User: The target is ABC transporter related protein, possibly just one domain of it.

Target sequence: MDGLLLERLLPALPERVGVAAGQQAALVVGTTAQARQCADVIAGLDDPPPGAVVKSSGTVRLVPAEGGLLPHLTVLGNVVHGHTVTHRVTRQAAEEQCRITSTNCGLDDVLDRYPHEITPGRRRLTGLARALRAQPSVIVLEDAAGLPTWGSLLRPDHMTELWSIAVLLITTDPARAAGFAPRFDARSET

Starting minibinder: MKTYIFEYSAEQIRIAAEKSGRSLPEVLETIALSLRYDNPFLGNFRVEALPDGKIRLIFEEKD

Backbone model:
């Protein structure tokens, strides 16, 4: 299995739901609390409910709605931090790869800026770039109203690391899942 | 039980708190959450201030 597999995660979903490597899928849920709970379970921060299974072909990274950035580090510093968690290399070698990933995410003009000095969309992209440098098998994207949509921020043709990653957007607003496929709608259940 | 230690310049964290309009505990909690998102095996944490101007976030491995 190459990607993400969910079994019996929510009553409104099919018994088995899969997101393959290279897909950018979406899960629509009814409330922000449910969205957070699903994200935490899929990312391994909480246990699955009884009878449910979450499997991935490798590690899972959660990108919080506002990026989850380390506020004392620059954009580049945040991306390097993600790289050094996984790769045991020198900081200089890490920075070269991180500049490439950051450029592919459209961050090359803000690398030396801190999170409070950039837009929320740029903070989201920085969180994504940091996650990409950890080379996960699965990325979970958290959403929030009032932010640029992930559909408008993702550039899969430039973000080549995504070609081997299963991406799952979790949102409460089906309109914000535009551009994602497959889309799973788990609303109408408690 | 394993512990994991992350060490930061206290001055940089204080500057980040000031510039973002957040308290020092809020910034430290944000850092801890970010680390847990990157390392889901990390559990509870505590903070240790060092005489040399460093702050440590010390995590226990999740059960």

Every structure and binding effect discussed here is a computed prediction rather than a measurement.

The first step is R22Y+D38E in the binder. Loop residue R22 grazes target P71, while D38 in helix 2 forms a salt bridge with target R130 and a backbone hydrogen bond to target R61. What happens?

Reply: Predicted affinity is lower, and the binder finds no reliable pose. Glutamate keeps the charge but may be too long here, though R22Y could also be responsible. The starting design remains the parent, the best so far.

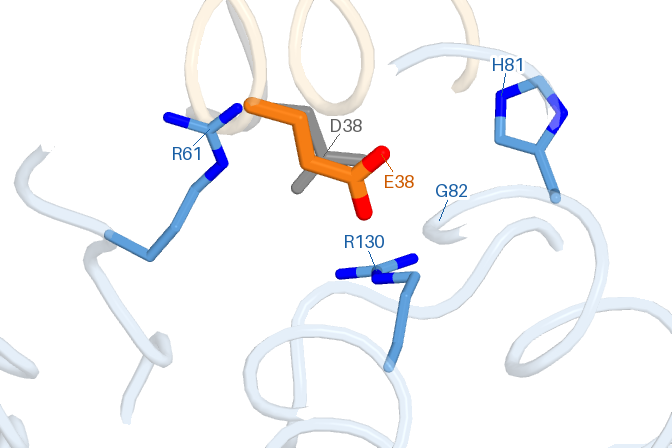
D38E near target R61, H81 and R130, with the old side chain gray, the new one orange and target residues blue. Only one of the repeated predictions is pictured each time, with dashes for its possible hydrogen bonds; the description keeps to bonds found in a majority of the models.

User: Next is S34P+L35S in helix 2. S34 hydrogen-bonds to the target's G68 backbone and R130 and rests on L70; L35 brushes target H81.

Reply: The modelled interaction gets weaker, with no dependable placement. Proline lacks a backbone NH and probably disturbs the helix.

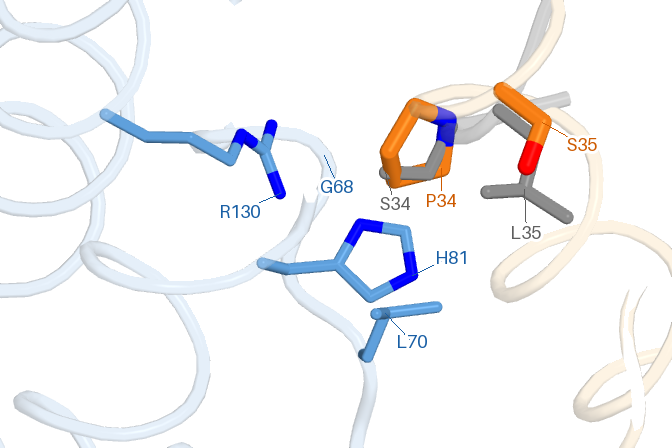
S34P+L35S beside target G68, L70, H81 and R130.

User: What about S34A+Y37I? Y37, also in helix 2, lies against target L45, L62 and P64 and hydrogen-bonds to target R36.

Reply: Predicted affinity is higher, making this the parent. A34 keeps target L70 and bonds to R130 through its backbone; I37 keeps L62 and P64 and adds a backbone bond to R61. Alanine favors helices and isoleucine suits a nonpolar patch, so either may help.

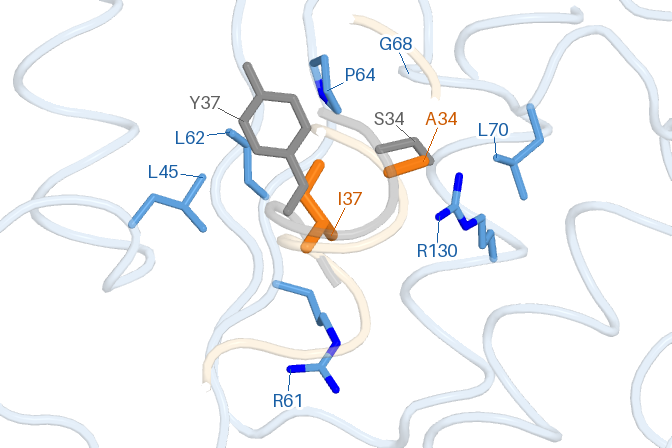
S34A+Y37I among target R61, L62, P64, L70 and R130.

User: And I13F+I37L? I13 in helix 1 only skims target H72, while I37 meets target R61, L62 and P64.

Reply: This weakens the modelled interaction. F13 settles against H72, but binder Y8 loses that contact, and L37 lacks the bond to R61. The new ring may simply displace an existing one.

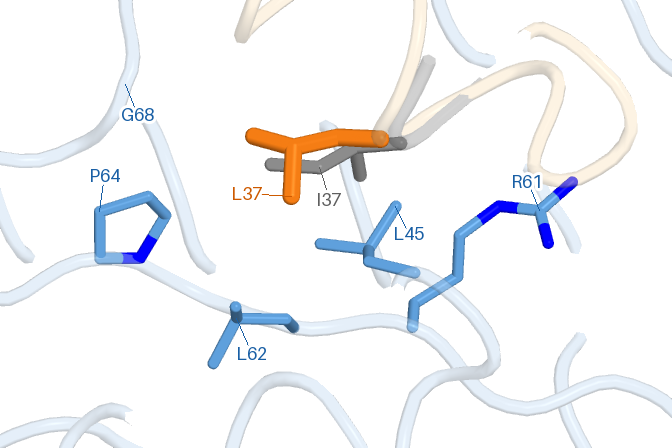
I37L near target R61, L62 and P64.

User: Now I31V+A34K. I31 in helix 2 covers target L70, P71 and H72, and A34 meets target L70 and R130.

Reply: Predicted affinity is far lower, and no convincing complex forms. Lysine plausibly crowds the site and repels R130, but its effect isn't separated from valine's.

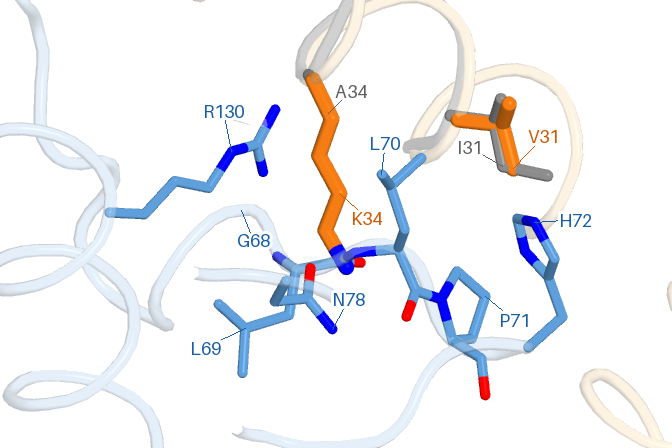
I31V+A34K overlaid on the parent's pose, near target L70, P71, H72 and R130.

User: How does A34D+D38W fare? A34 sits on target L70, and D38 contacts target R61, H81 and R130.

Reply: The modelled interaction is weaker and the pose uncertain. Aspartate might pair with R130, but it also brings charge against nonpolar L70, and tryptophan may not fit.

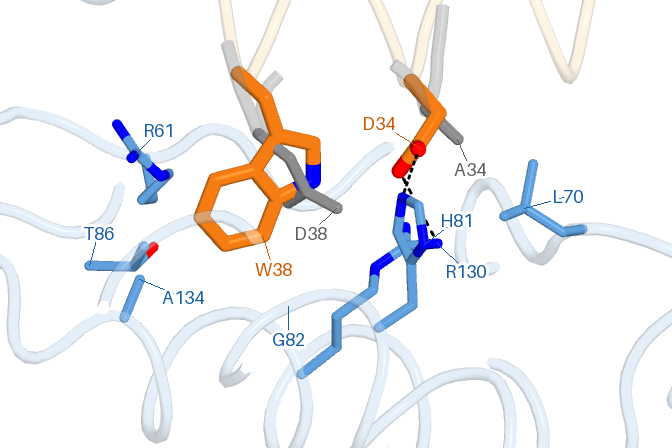
A34D+D38W near target R61, L70, H81 and R130.

User: Take I31V+I37Y+D38A. I31 spans target L70 to H72, I37 rests on target L62 and P64, and D38 holds the salt bridge.

Reply: Predicted affinity is much higher, and all three replacements enter the parent. V31 keeps target P71 and H72. The restored Y37 covers target L45, L62, P64 and G68 and bonds to target R36. A38 retains the backbone bond to R61 and nestles against R130.

The salt bridge is thus dispensable, and smaller side chains may let the helix seat better. Since V31 is tolerated here, A34K looks the likelier cause of the earlier drop.

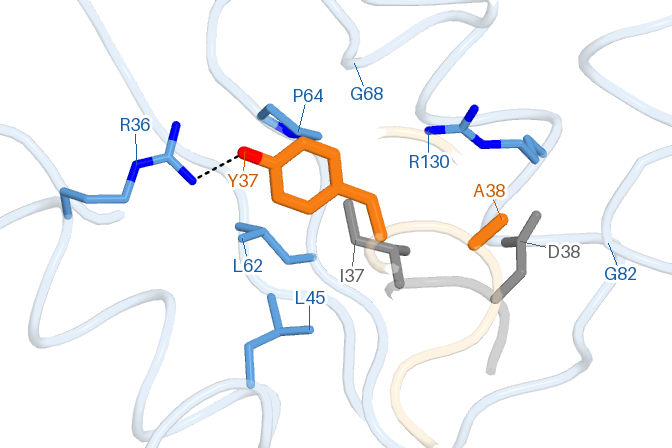
I37Y+D38A among target R36, L45, L62, P64 and R130.

User: What does A16W+L35W do? A16 in helix 1 touches target P71 and H72, and L35 now leans on target L70.

Reply: It lowers predicted affinity. W16 keeps its partners and W35 additionally reaches H72 and H81, but binder F6, I13 and T30 lose contacts. The added bulk may push these neighbors away.

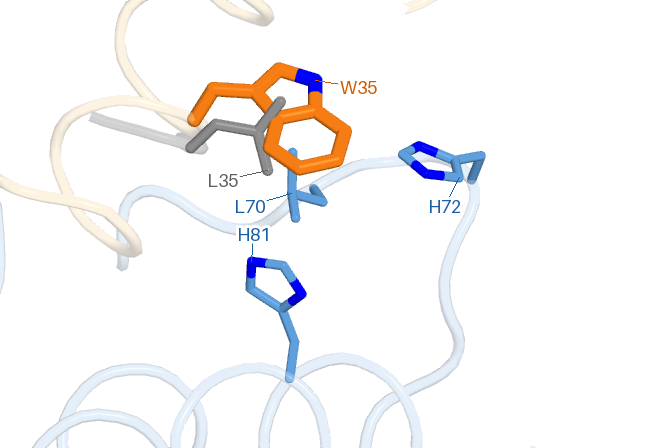
L35W with target L70, H72 and H81.

User: Then A34E+N39Y. A34 lies against target L69 and L70; N39, in the loop after helix 2, hardly reaches target H81.

Reply: The modelled interaction gets much weaker, without a settled pose. Position 34 seems to need a small, uncharged residue, although N39Y may contribute.

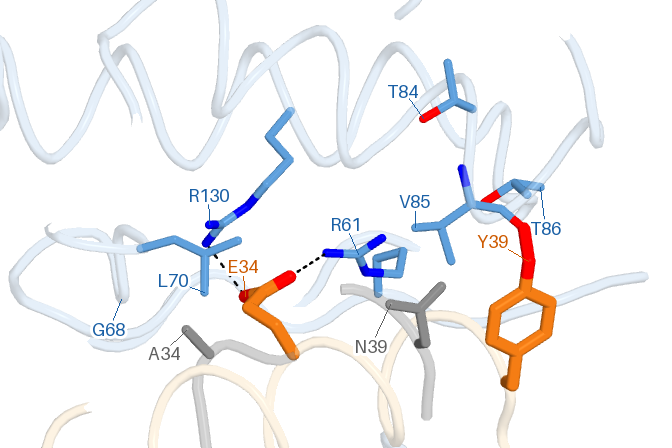
A34E+N39Y near target L70, T84, V85 and R130.

User: Consider K19R+Y37W+P40V. K19 in helix 1 touches target H116, Y37 covers the patch around target L62, and loop residue P40 rests on target R61.

Reply: Predicted affinity falls sharply, and no pose is trustworthy. Tryptophan may overfill the patch, or losing proline may loosen the loop.

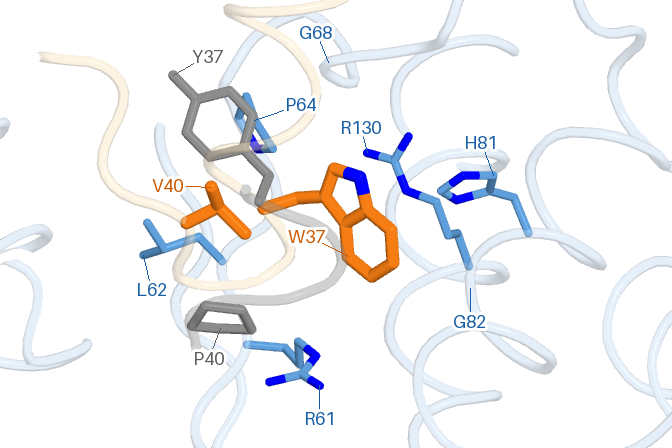
Y37W+P40V near target R61, L62, P64 and G68.

User: And N39F+P40G+E60H? N39 grazes target H81, P40 meets target R61, and E60 in strand 3 has no lasting partner.

Reply: Predicted affinity is essentially unchanged, so the parent stays. F39 lies on target H81 and V85 and makes a backbone bond to R61, but G40 makes only glancing contact and binder F6 leaves H81. H60 remains uninvolved. Gains and losses may cancel.

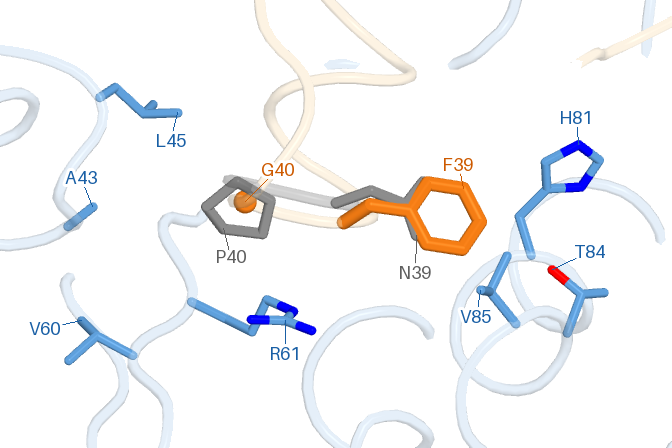
N39F+P40G beside target R61, H81 and V85.

User: Next, R22V+Y37F. R22 has no steady contact; Y37 has its nonpolar patch and its bond to target R36.

Reply: The modelled interaction becomes far weaker, with no clear pose. The missing hydroxyl may matter, yet isoleucine worked without one earlier, and R22V could affect the fold.

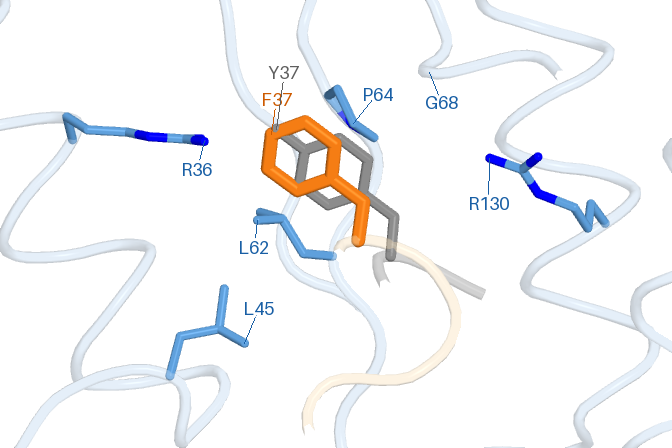
Y37F near target R36, L45, L62 and P64.

User: What of A16K+K62Y? A16 touches target P71 and H72, while K62, near the binder's end, hydrogen-bonds to the target backbone at G44 and L45.

Reply: Predicted affinity is much lower, and the placement is unreliable. Lysine may sit poorly against P71, and tyrosine probably cannot reproduce K62's bonds.

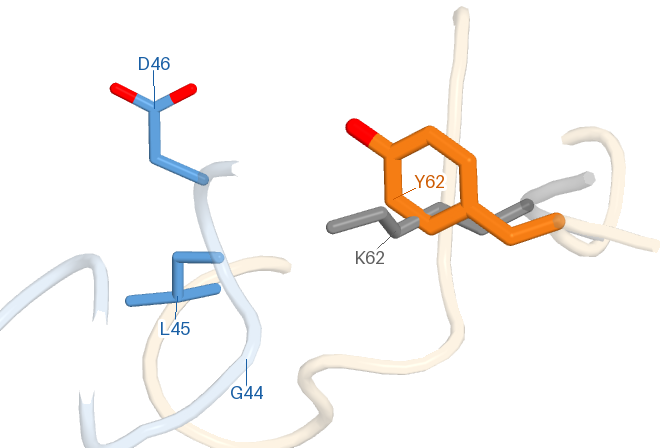
K62Y overlaid on the parent's pose, near target G44, L45 and D46.

User: Now L35K+R36N+Y37F. L35 contacts target L70, binder R36 lies along target L45 and bonds to its backbone, and Y37 adjoins target L62 and P64.

Reply: A much weaker modelled interaction results, with no credible pose. Three neighboring contact residues change together, so F37 is again a suspect without being isolated.

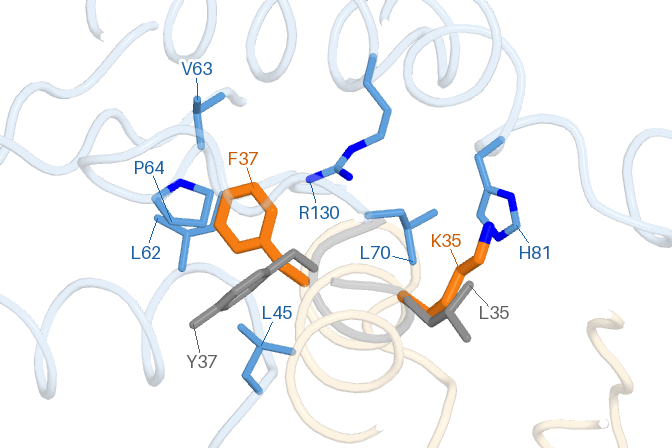
L35K+Y37F overlaid on the parent's pose, near target L45, L62, P64 and L70.

User: How about Q12R+N39H? Q12 in helix 1 brushes target H72 and Y114, and N39 skims target H81.

Reply: The modelled interaction gets much stronger, and this becomes the parent. R12 lies against Y114 and hydrogen-bonds to it. H39 bonds to the H81 backbone and touches target T84, while binder F6 and F41 gain target V85. Both new side chains combine a flat surface with hydrogen-bond donors, which may explain their shared gain.

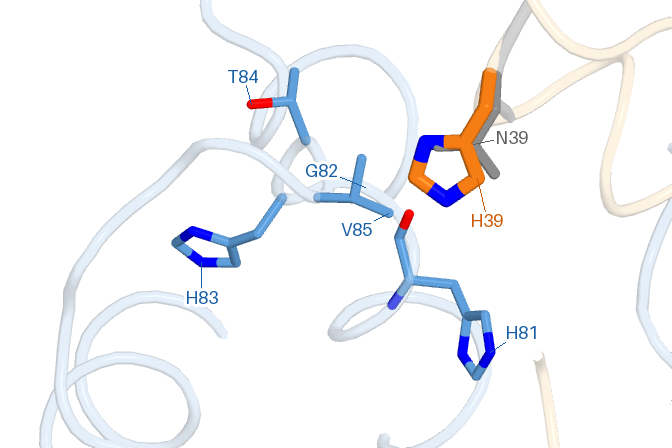
N39H beside target H81, T84 and V85.

User: Then R12M+T30I+L35K. R12 engages target Y114, T30 in helix 2 touches target P71, and L35 meets target L70.

Reply: Predicted affinity drops steeply, leaving no well-defined pose. Methionine cannot donate arginine's hydrogen bond, and lysine puts charge beside L70; either could be costly, as could T30I.

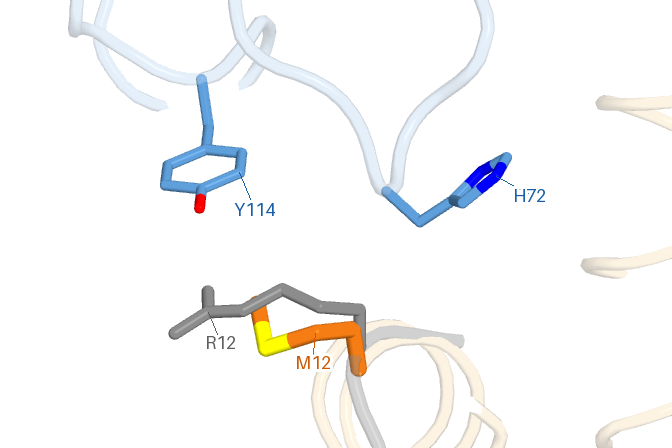
R12M overlaid on the parent's pose, near target H72 and Y114.

User: What happens with F6Y+Y8A+P40D? In strand 1, F6 touches target V85, and Y8 contacts target H72, L73 and H81. P40 rests on target R61.

Reply: Predicted affinity is far lower. Y6 moves to H72 and H81 and D40 forms a salt bridge with R61, but A8 scarcely reaches H72 and binder H39 loses its hydrogen bond. The new contacts probably cannot make up for Y8's ring.

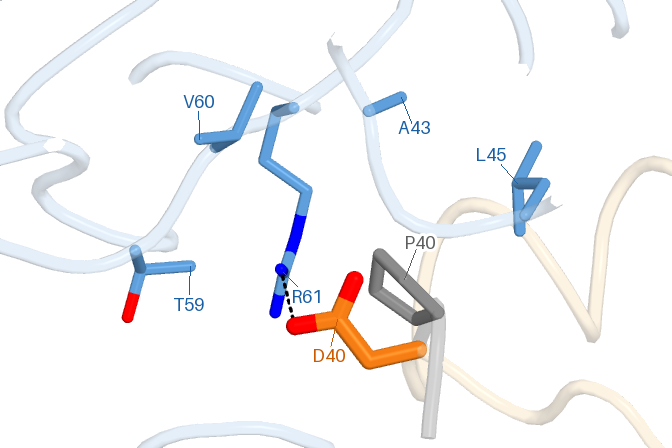
P40D beside target L45, V60 and R61.

User: And V27N+L42A? V27 in helix 2 grazes target P71, and loop residue L42 has no stable target contact.

Reply: The modelled interaction weakens. Neither position changes its contacts, but binder Y8, H39 and F41 each lose one, and binder K2 nears the like-charged target R88. The effect seems indirect, perhaps through the binder's own packing.

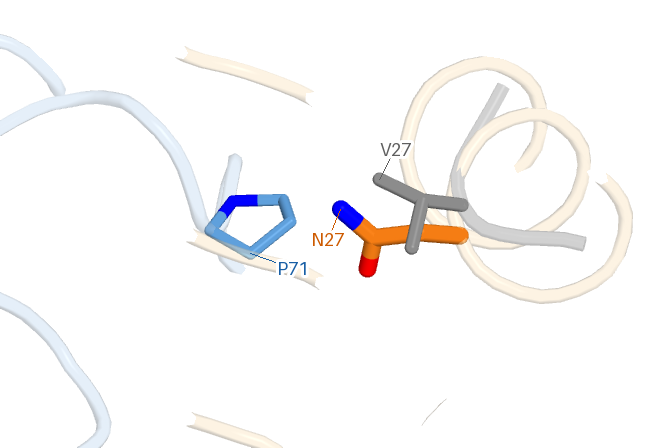
V27N near target P71.

User: Which design is best overall, and what does this target want?

Reply: The best carries Q12R+I31V+S34A+D38A+N39H, with a confidently modelled interface and much higher predicted affinity than the start.

Final sequence: MKTYIFEYSAERIRIAAEKSGRSLPEVLETVALALRYAHPFLGNFRVEALPDGKIRLIFEEKD

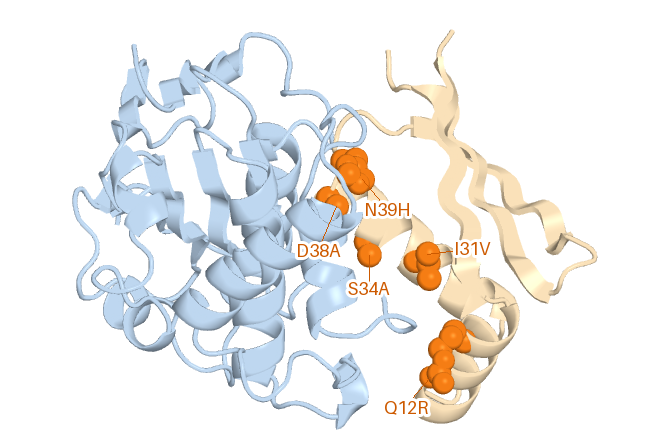
The final complex, with the target pale blue, the binder pale orange and side chains that differ from the start as orange spheres.

The predictions favor compact residues along binder helix 2: V31 and A34 against the target's L69 to H72 loop, with L35 on L70, and A38 offering its backbone to target R61. They favor tyrosine at 37 over target L45, L62 and P64, with binder R36 and K62 bonding to the target backbone nearby.

Around that core, they favor Y8's ring against target H72, L73 and H81, R12 on target Y114, H39 at target H81 and T84, and binder aromatics at 4, 6 and 41 on target V85.

They disfavor proline or charge at 34, lysine at 35, large residues at 16 and 38, phenylalanine or tryptophan at 37, and shrinking Y8. Because every step combines replacements, each of these preferences is an inference.